# Reading a Nanobody Interface on a DUF1844 Domain Protein

The binder covers a surface made mostly of helix, with a greasy strip flanked by acidic residues and a short loop at one end. The target is a DUF1844 domain-containing protein from Desulfurella, and the binder is a nanobody that reaches it with its three CDR loops.

Target sequence: MTFEEFILSVAGGAYVQLGIVEDPFDNTKKIDLDMAKASIELLEMLKEKTKNNLTKDEQDLIDSIIYDLNEKYNEKQNKQVRQ

Starting binder sequence: QVQLVESGGGPVEAGGSLRLSCAASGRTDDILGMAWFRQAPGKEREFLSVLLEIIGYISIADSVKGRFTMSRDPAKITVYLQMNGLKPEDTAVYYCAASNSAQWGYLKLESFYDDWGQGTQVTVSS

A model of the two together, with the target as the first chain:
């Protein structure tokens, strides 16, 4: 398993927790913002622990994933508040 | 479910090029990843490339990096495999595959993919 595959594995879980992707066990789209935030924080911790040890492609991947997940998190948080 | 139809295979001389297409139909809104595999005679099925659309991620296997590229049609659920500098060892049946799973740590495994095309034969002559 490469570093990119590991980041992608964590990211996939976060997309499920944000309700963007179906839960593989019950085929529903459920939102768990606490778990989604924890997954984003995990990626941020990985980014810090690997500081100065990533290739450009690896750095670009983790940065773009964190950015997109935070955007999606904020959208889902705002949508839940308005309901 | 999802139906996948490959096209563009055939005979080609060494050093030549082919472009394979895979068109998806059916319940395509659940597709998270599309991939190319190949199986040479007497060999196991080999991962070649994957596209994860939702995050715009593409990976190409090291064995064909620099010669093969994967792309998609932005207007359709269609992916392509551009194959350049073809060699006799590229002779294989080429398969398109699709997955609705977000367990992307496993994207090189055959079992990650739920739907498969029938395959298209590529035959590279010397």
């Amino acid at each position: 398993m490469t570093f990119e595959e590991f980041i992608l594995s964590v990211a996939g879980g976060a997309y499920v927790q944000l309700g963007i992707v179906e839960d593989p066990f019950d085929n529903t789209k459920k939102i768990d913002l606490d778990m989604a935030k924890a997954s984003i924080e995990l990626l941020e911790m990985l980014k810090e622990k690997t500081k100065n040890n990533l290739t450009k492609d690896e750095q670009d991947l983790i940065d773009s994933i964190i950015y997109d997940l935070n955007e999606k998190y904020n959208e889902k948080q705002n949508k839940q508040v308005r309901q | 479910q999802v139906q996948l139809v490959e096209s563009g295979g055939g005979p080609v001389e060494a050093g030549g090029s082919l472009r394979l297409s895979c068109a998806a139909s059916g319940r395509t809104d659940d597709i998270l990843g599309m991939a190319w595999f190949r199986q040479a005679p007497g060999k196991e099925r080999e991962f070649l490339s994957v596209l994860l659309e939702i995050i715009g991620y593409i990976s190409i296997a090291d064995s064909v990096k620099g010669r093969f590229t994967m792309s998609r049609d932005p207007a359709k659920i269609t992916v392509y495999l551009q194959m350049n500098g073809l060699k006799p060892e590229d002779t294989a049946v080429y398969y398109c595959a699709a997955s609705n799973s977000a367990q992307w740590g496993y994207l090189k495994l055959e079992s990650f993919y739920d739907d498969w095309g029938q395959g298209t034969q590529v035959t590279v002559s010397s």

Residues are numbered sequentially along each chain, not by an antibody scheme. Structures and outcomes alike are computed here, not measured in a laboratory.

On the target, Leu8, Gly12, Tyr15, Val21 and Leu61 offer nonpolar surface, while Glu4, Glu5 and Glu22 bring negative charge. In the starting binder, CDR2 residues Leu52, Ile54, Ile55 and Tyr57 and CDR3 residues Ala102 and Trp104 cover the greasy strip, and Lys108 pairs with Glu5. Each variant below is compared with the parent, the best design so far, and replaces it only if predicted to be better.

## CDR3 beside Gly12 and Val21

What does A102P do in CDR3, where the binder's small Ala102 faces the target?

This variant is a better predicted binder and becomes the parent. Ala102 touches only Gly12, whereas Pro102 also reaches Val16, Val21 and Pro24. The likely benefit is more nonpolar surface against a nonpolar patch.

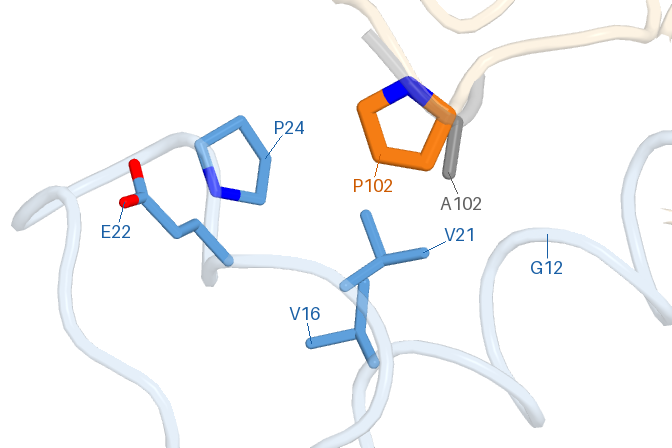
Substitution A102P near target Gly12, Val16, Val21, Glu22 and Pro24, with the old side chain gray, the new one orange and the target blue. Dashes in these pictures mark polar contacts in a single prediction; the text goes by what most predictions agree on, which may be fewer bonds.

If proline helps there, does the much larger tryptophan of P102W do more?

No: the substitution is predicted to be severely damaging. Trp102 keeps Gly12, Val16 and Pro24 and adds Gly13, but loses Val21. Its bulk may simply be too great for this spot.

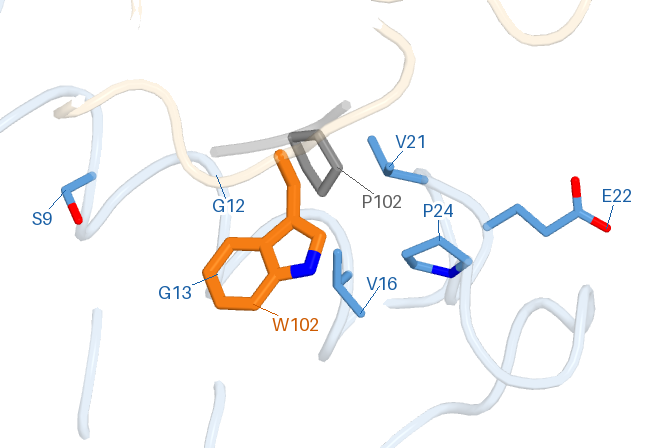
Substitution P102W near target Ser9, Gly12, Gly13, Val16, Val21, Glu22 and Pro24.

How does the parent respond to P102A with G105P, two substitutions in the same loop?

Predicted affinity is far lower. The model gives no trustworthy placement for either new residue, so contacts cannot explain the drop. Alanine at 102 is already the weaker predicted choice, but the share due to Pro105 is not isolated.

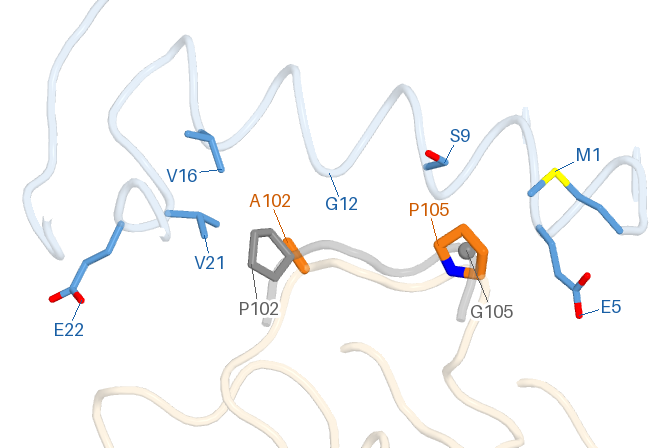
Substitutions P102A and G105P near target Met1, Glu5, Ser9, Gly12, Val16, Val21 and Glu22.

And P102A with D114A, the second lying away from the target?

The pair is predicted to be damaging. Ala102 retains Gly12 but gives up Val16, Val21 and Pro24, and Ile54 also loses Tyr15. The smaller nonpolar surface at 102 probably contributes; position 114 has no steady target contact before or after, and its own effect stays unknown.

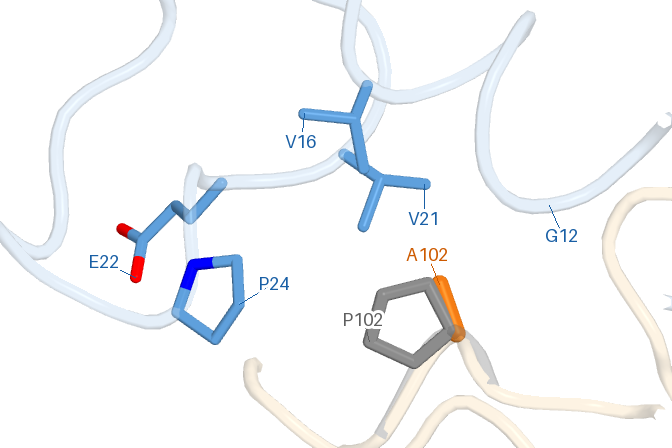
Substitution P102A near target Gly12, Val16, Val21, Glu22 and Pro24.

## The acidic edge and CDR2

Can arginine stand in for lysine near the end of CDR3, as in K108R?

It is tolerated, with predicted affinity about unchanged. Arg108 keeps the salt bridge with Glu5, as expected when one positive side chain replaces another, although Trp104 loses its contact with Tyr15. The parent keeps Lys108.

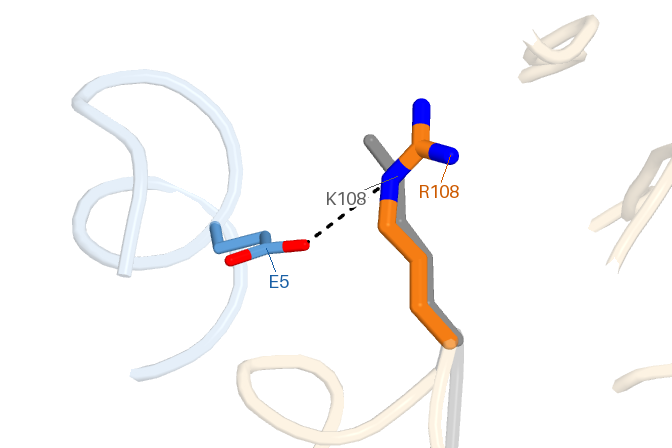
Substitution K108R near target Glu5.

What follows from I55V and Y57D, made together in CDR2?

The variant is a far poorer predicted binder. In the parent, Ile55 lies against Tyr15, while Tyr57 hydrogen-bonds to Glu4 and covers Leu8 and Leu61. Neither replacement is placed reliably. Asp57 would bring negative charge towards Glu4, a plausible problem, but the two effects are not separated.

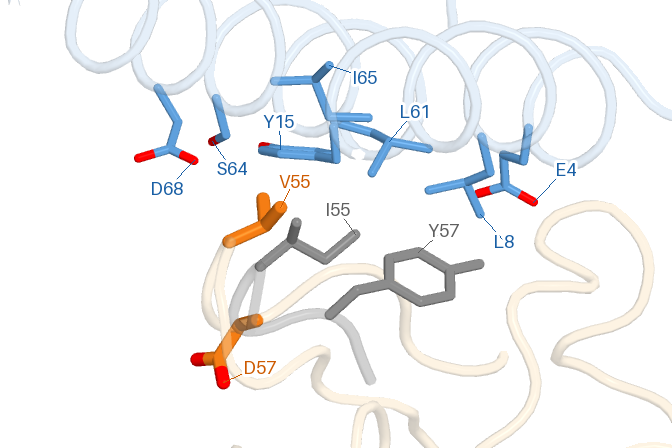
Substitutions I55V and Y57D near target Glu4, Leu8, Tyr15, Leu61, Ser64, Ile65 and Asp68.

Does E53K, a reversal of charge in CDR2, matter to the parent?

Hardly at all: predicted affinity is about the same. Neither Glu53 nor Lys53 makes a steady target contact, which fits the neutral result. The parent retains Glu53.

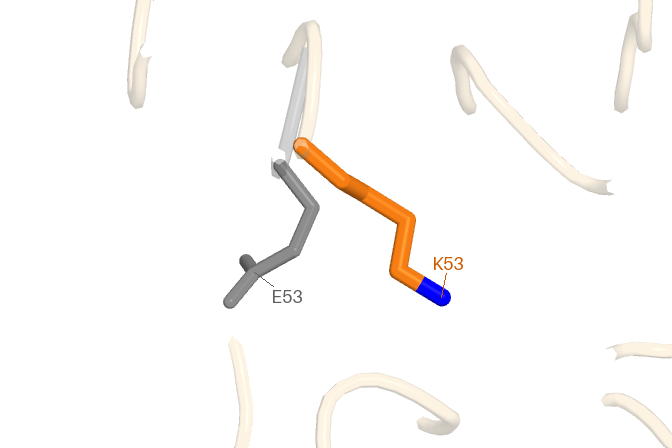
Substitution E53K, with no target residue close enough to be drawn.

## Loops around Glu4, Glu5 and Ser9

Can polar side chains serve in CDR3, with P102T and G105N combined?

Together they are predicted to be damaging. Thr102 keeps Gly12 and Val21 but loses Val16 and Pro24. Asn105 gains contacts with Glu5 and Ser9, including a hydrogen bond to Ser9, yet Tyr57 loses its hydrogen bond to Glu4 and Trp104 its contact with Ala11. Lost nonpolar contact may outweigh the new polar ones, though neither substitution is isolated.

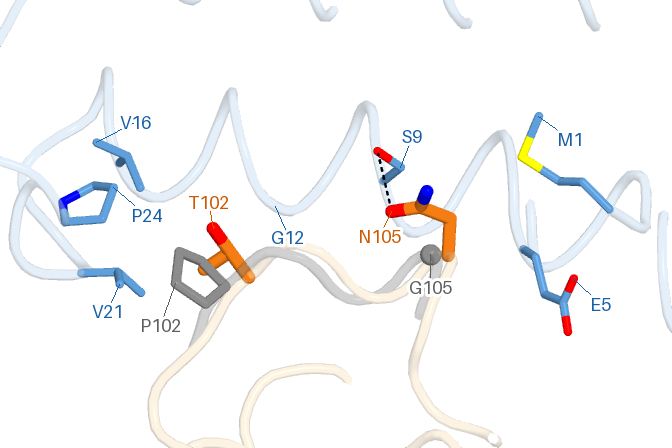
Substitutions P102T and G105N near target Met1, Glu5, Ser9, Gly12, Val16, Val21 and Pro24.

What if three positions turn basic or stay so: Y57R in CDR2, with Y106K and K108R in CDR3?

The trio is predicted to be advantageous and becomes the parent. Arg57 gives up Tyr57's contact with Leu8, keeps Leu61 and forms salt bridges with Glu4 and Asp57. Arg108 pairs with both Glu4 and Glu5, while Lys106 has no steady contact. Positive charge facing acidic residues is the likely theme. K108R alone was neutral in the earlier parent, but the credit cannot be divided further.

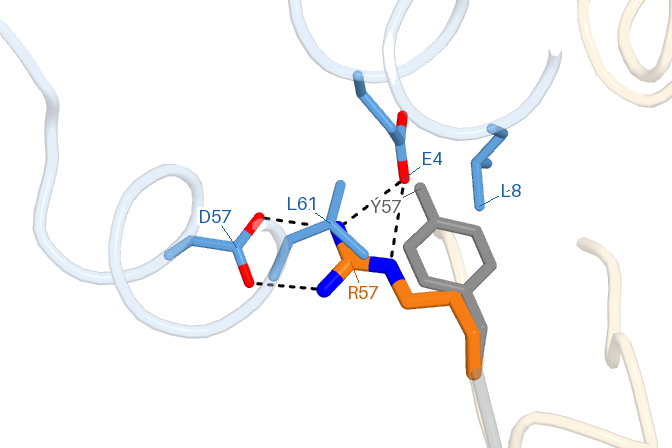
Substitution Y57R near target Glu4, Leu8, Asp57 and Leu61.

## CDR3 and CDR2 over Leu8 and Gly12

How does CDR3 cope with P102I, W104Y and G105I at once?

Predicted affinity is much lower. Ile102 holds Gly12, Val16 and Val21 but loses Pro24. Tyr104 keeps only Leu8, where Trp104 also covers Ala11, Gly12 and Tyr15. Ile105 touches Met1, and its backbone hydrogen-bonds to Ser9. The smaller aromatic ring at 104 may cost important coverage, but the three changes are not separated.

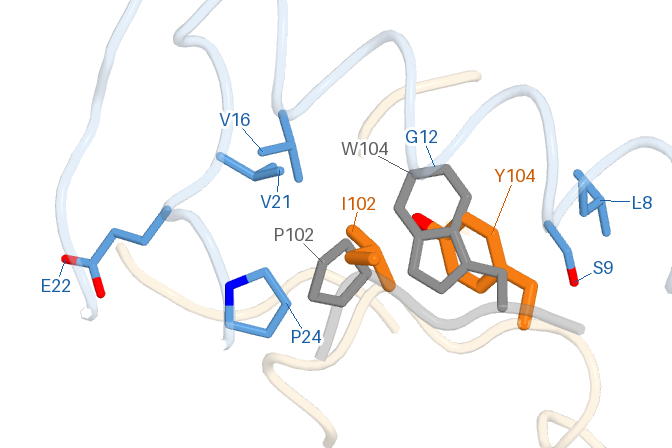
Substitutions P102I and W104Y near target Leu8, Ser9, Gly12, Val16, Val21, Glu22 and Pro24.

What does a negative charge do at position 102, in P102D?

Alone, it is predicted to be damaging. Asp102 still meets Gly12 and Val16 but loses Val21 and Pro24. A charged side chain is probably a poor match for this largely nonpolar patch.

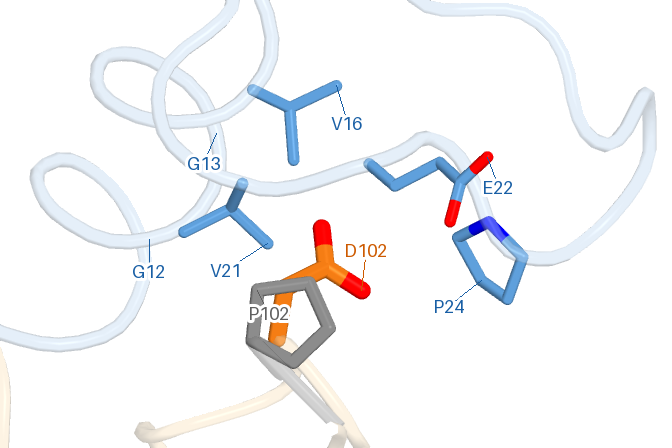
Substitution P102D near target Gly12, Gly13, Val16, Val21, Glu22 and Pro24.

Is the leucine in CDR2 replaceable by a polar residue, through L52Q?

This single substitution makes a far poorer predicted binder. Leu52 sits on Leu8; Gln52 has no steady target contact, and Arg108 also loses its salt bridge with Glu4. Polar glutamine likely cannot replace the greasy pairing.

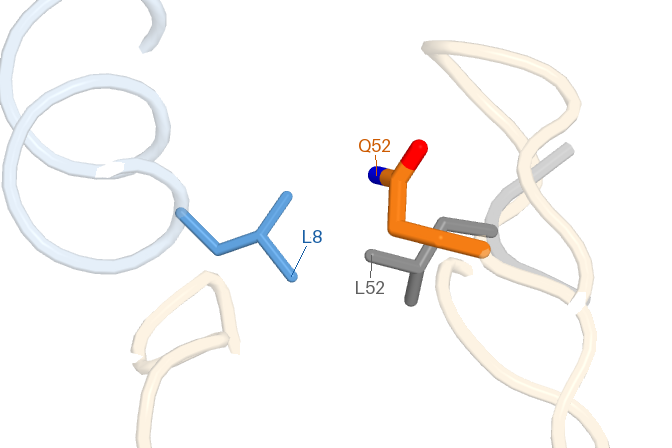
Substitution L52Q near target Leu8.

## CDR2 between Tyr15 and Asp57

What happens with R57K in CDR2 and G105P in CDR3?

The pair is predicted to be strongly damaging. Arg57 pairs with Glu4 and Asp57 in the parent, but neither new residue has a reliable modelled position. Lysine preserves the positive charge, so charge loss is not the explanation, and the contacts cannot assign blame.

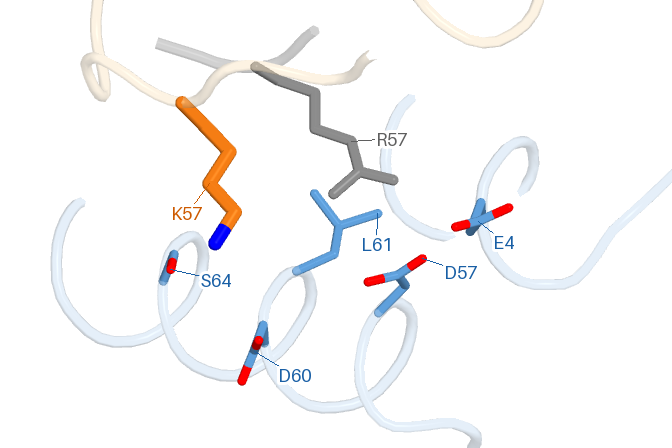
Substitution R57K near target Glu4, Asp57, Asp60, Leu61 and Ser64.

And L32I in CDR1 with I54P and S59L in CDR2?

Again, predicted affinity falls far. Ile32 still touches Val21 and Pro54 still touches Tyr15. However, Ser59 loses its hydrogen bond to Glu4 on becoming leucine, and Arg57 loses both salt bridges. Binder Lys65 gains one with Asp57. The weakened charge pairing may matter most, but no single substitution can be held responsible.

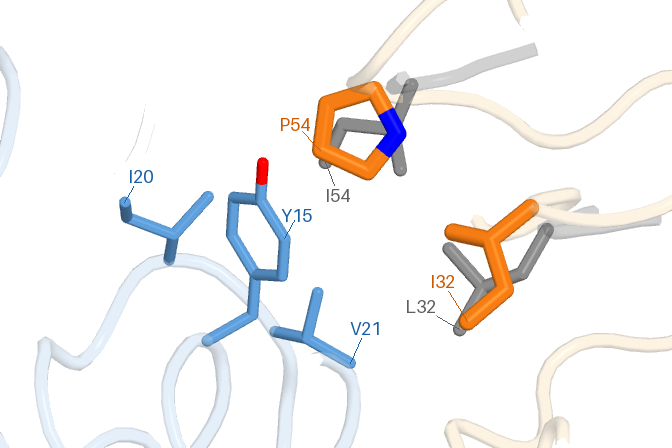
Substitutions I54P and L32I near target Tyr15, Ile20 and Val21.

## CDR3 from Pro24 to Ser9

Do Q103D and D114A, at the margins of CDR3, change anything?

They are predicted to be advantageous, and this variant becomes the parent. Gln103 only grazes Pro24 and Phe25; Asp103 makes no steady contact, nor does position 114 in either form. The contacts do not explain the gain or divide it.

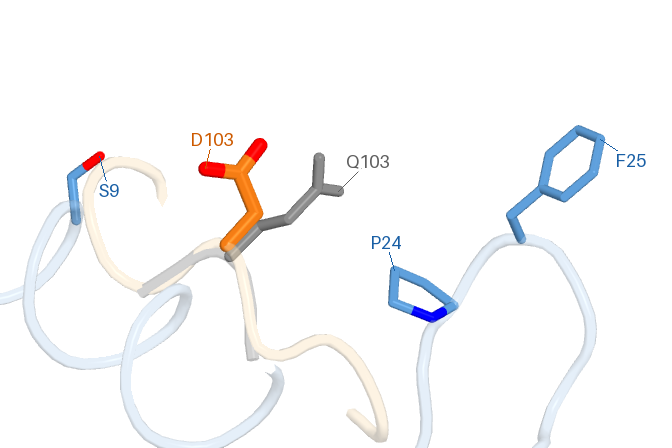
Substitution Q103D near target Ser9, Pro24 and Phe25.

Can I55A, G105F and R108F shift the balance towards aromatic contact?

The trio is predicted to be severely damaging. Phe108 loses the salt bridges with Glu4 and Glu5, Ala55 leaves Tyr15 for Ser64, and Pro102 loses Val16 and Pro24. Phe105 does touch Glu5 and Ser9, and Ile54 gains Ile65 and Asp68. Losing positive charge at 108 is a plausible cause, not an isolated one.

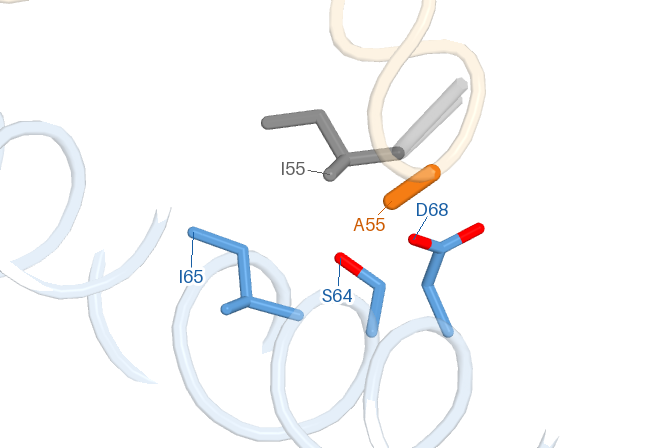
Substitution I55A near target Ser64, Ile65 and Asp68, with the old binder laid onto the new pose.

What does G105E alone do where CDR3 passes Glu5?

It is predicted to be strongly damaging. Gly105 lies lightly against Glu5, Leu8 and Ser9; Glu105 presses on Glu5 and Ser9. Placing like charges together probably hurts.

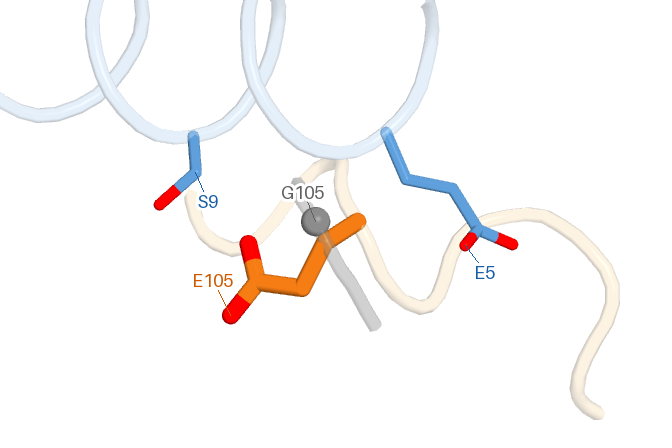
Substitution G105E near target Glu5 and Ser9.

How does I54V in CDR2 fare beside G105P?

This is a much poorer predicted binder. Ile54 touches Tyr15 in the parent, but neither replacement is placed reliably, leaving the cause unresolved.

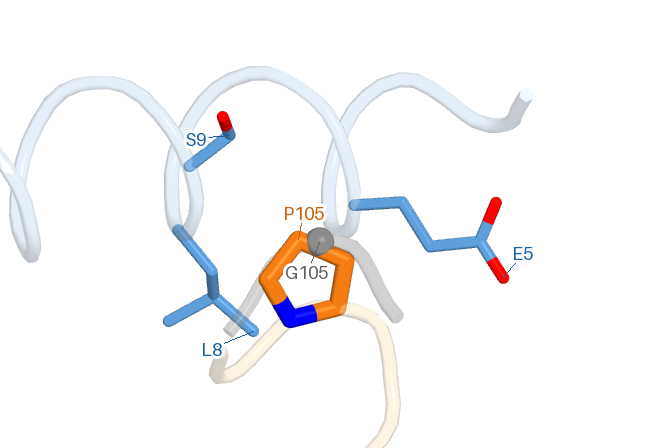
Substitution G105P near target Glu5, Leu8 and Ser9.

## CDR2 and CDR3 at positions 53 and 107

What do E53K and L107H do together?

They are predicted to be advantageous, and the variant becomes the parent. Position 53 still has no steady contact. His107 lies lightly near Glu4, Glu5 and Leu8, where Leu107 brushed only Leu8. Leu32 loses Val21 and Pro102 loses Gly12, so the contacts offer no clear reason. E53K was neutral alone in an earlier parent, but L107H is untested by itself.

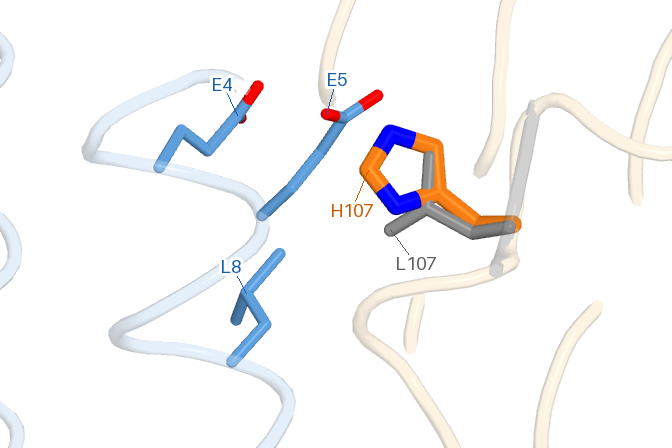
Substitution L107H near target Glu4, Glu5 and Leu8.

## The finished interface

This last parent is the overall best, with predicted affinity far higher than the starting design's.

Final binder sequence: QVQLVESGGGPVEAGGSLRLSCAASGRTDDILGMAWFRQAPGKEREFLSVLLKIIGRISIADSVKGRFTMSRDPAKITVYLQMNGLKPEDTAVYYCAASNSPDWGKHRLESFYADWGQGTQVTVSS

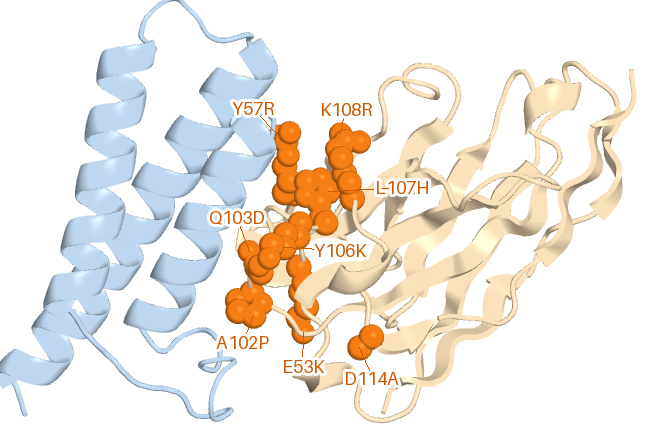
The whole final complex, with the target pale blue, the binder pale orange and the side chains that differ from the start as orange spheres.

## What this target wants from a binder

The predictions favor a greasy centre with positive charge at its acidic edge. Leu52 should stay nonpolar against Leu8, since glutamine alone is strongly damaging. Position 102 favors proline: alanine, tryptophan and aspartate each compare poorly with it, while threonine and isoleucine appear only in losing combinations. Trp104 covers Leu8, Ala11, Gly12 and Tyr15, and is best kept, though its one replacement, tyrosine, came with other changes. Ile54 and Ile55 supply nonpolar contact with Tyr15; their replacements all sit in losing combinations, so their separate value is unproven.

At the edge, position 108 wants a positive side chain facing Glu5, with lysine and arginine near equals when compared directly. Arginine at 57 suits Glu4 and Asp57, although its gain arrived with other substitutions. Position 105 is best left as glycine: glutamate alone is strongly damaging, and every other replacement appears in a losing combination. Avoid negative charge near Glu4 and Glu5, and polar or oversized side chains in the greasy patch. Positions 53, 103, 107 and 114 leave room for change, but contacts do not explain their part in the predicted gains.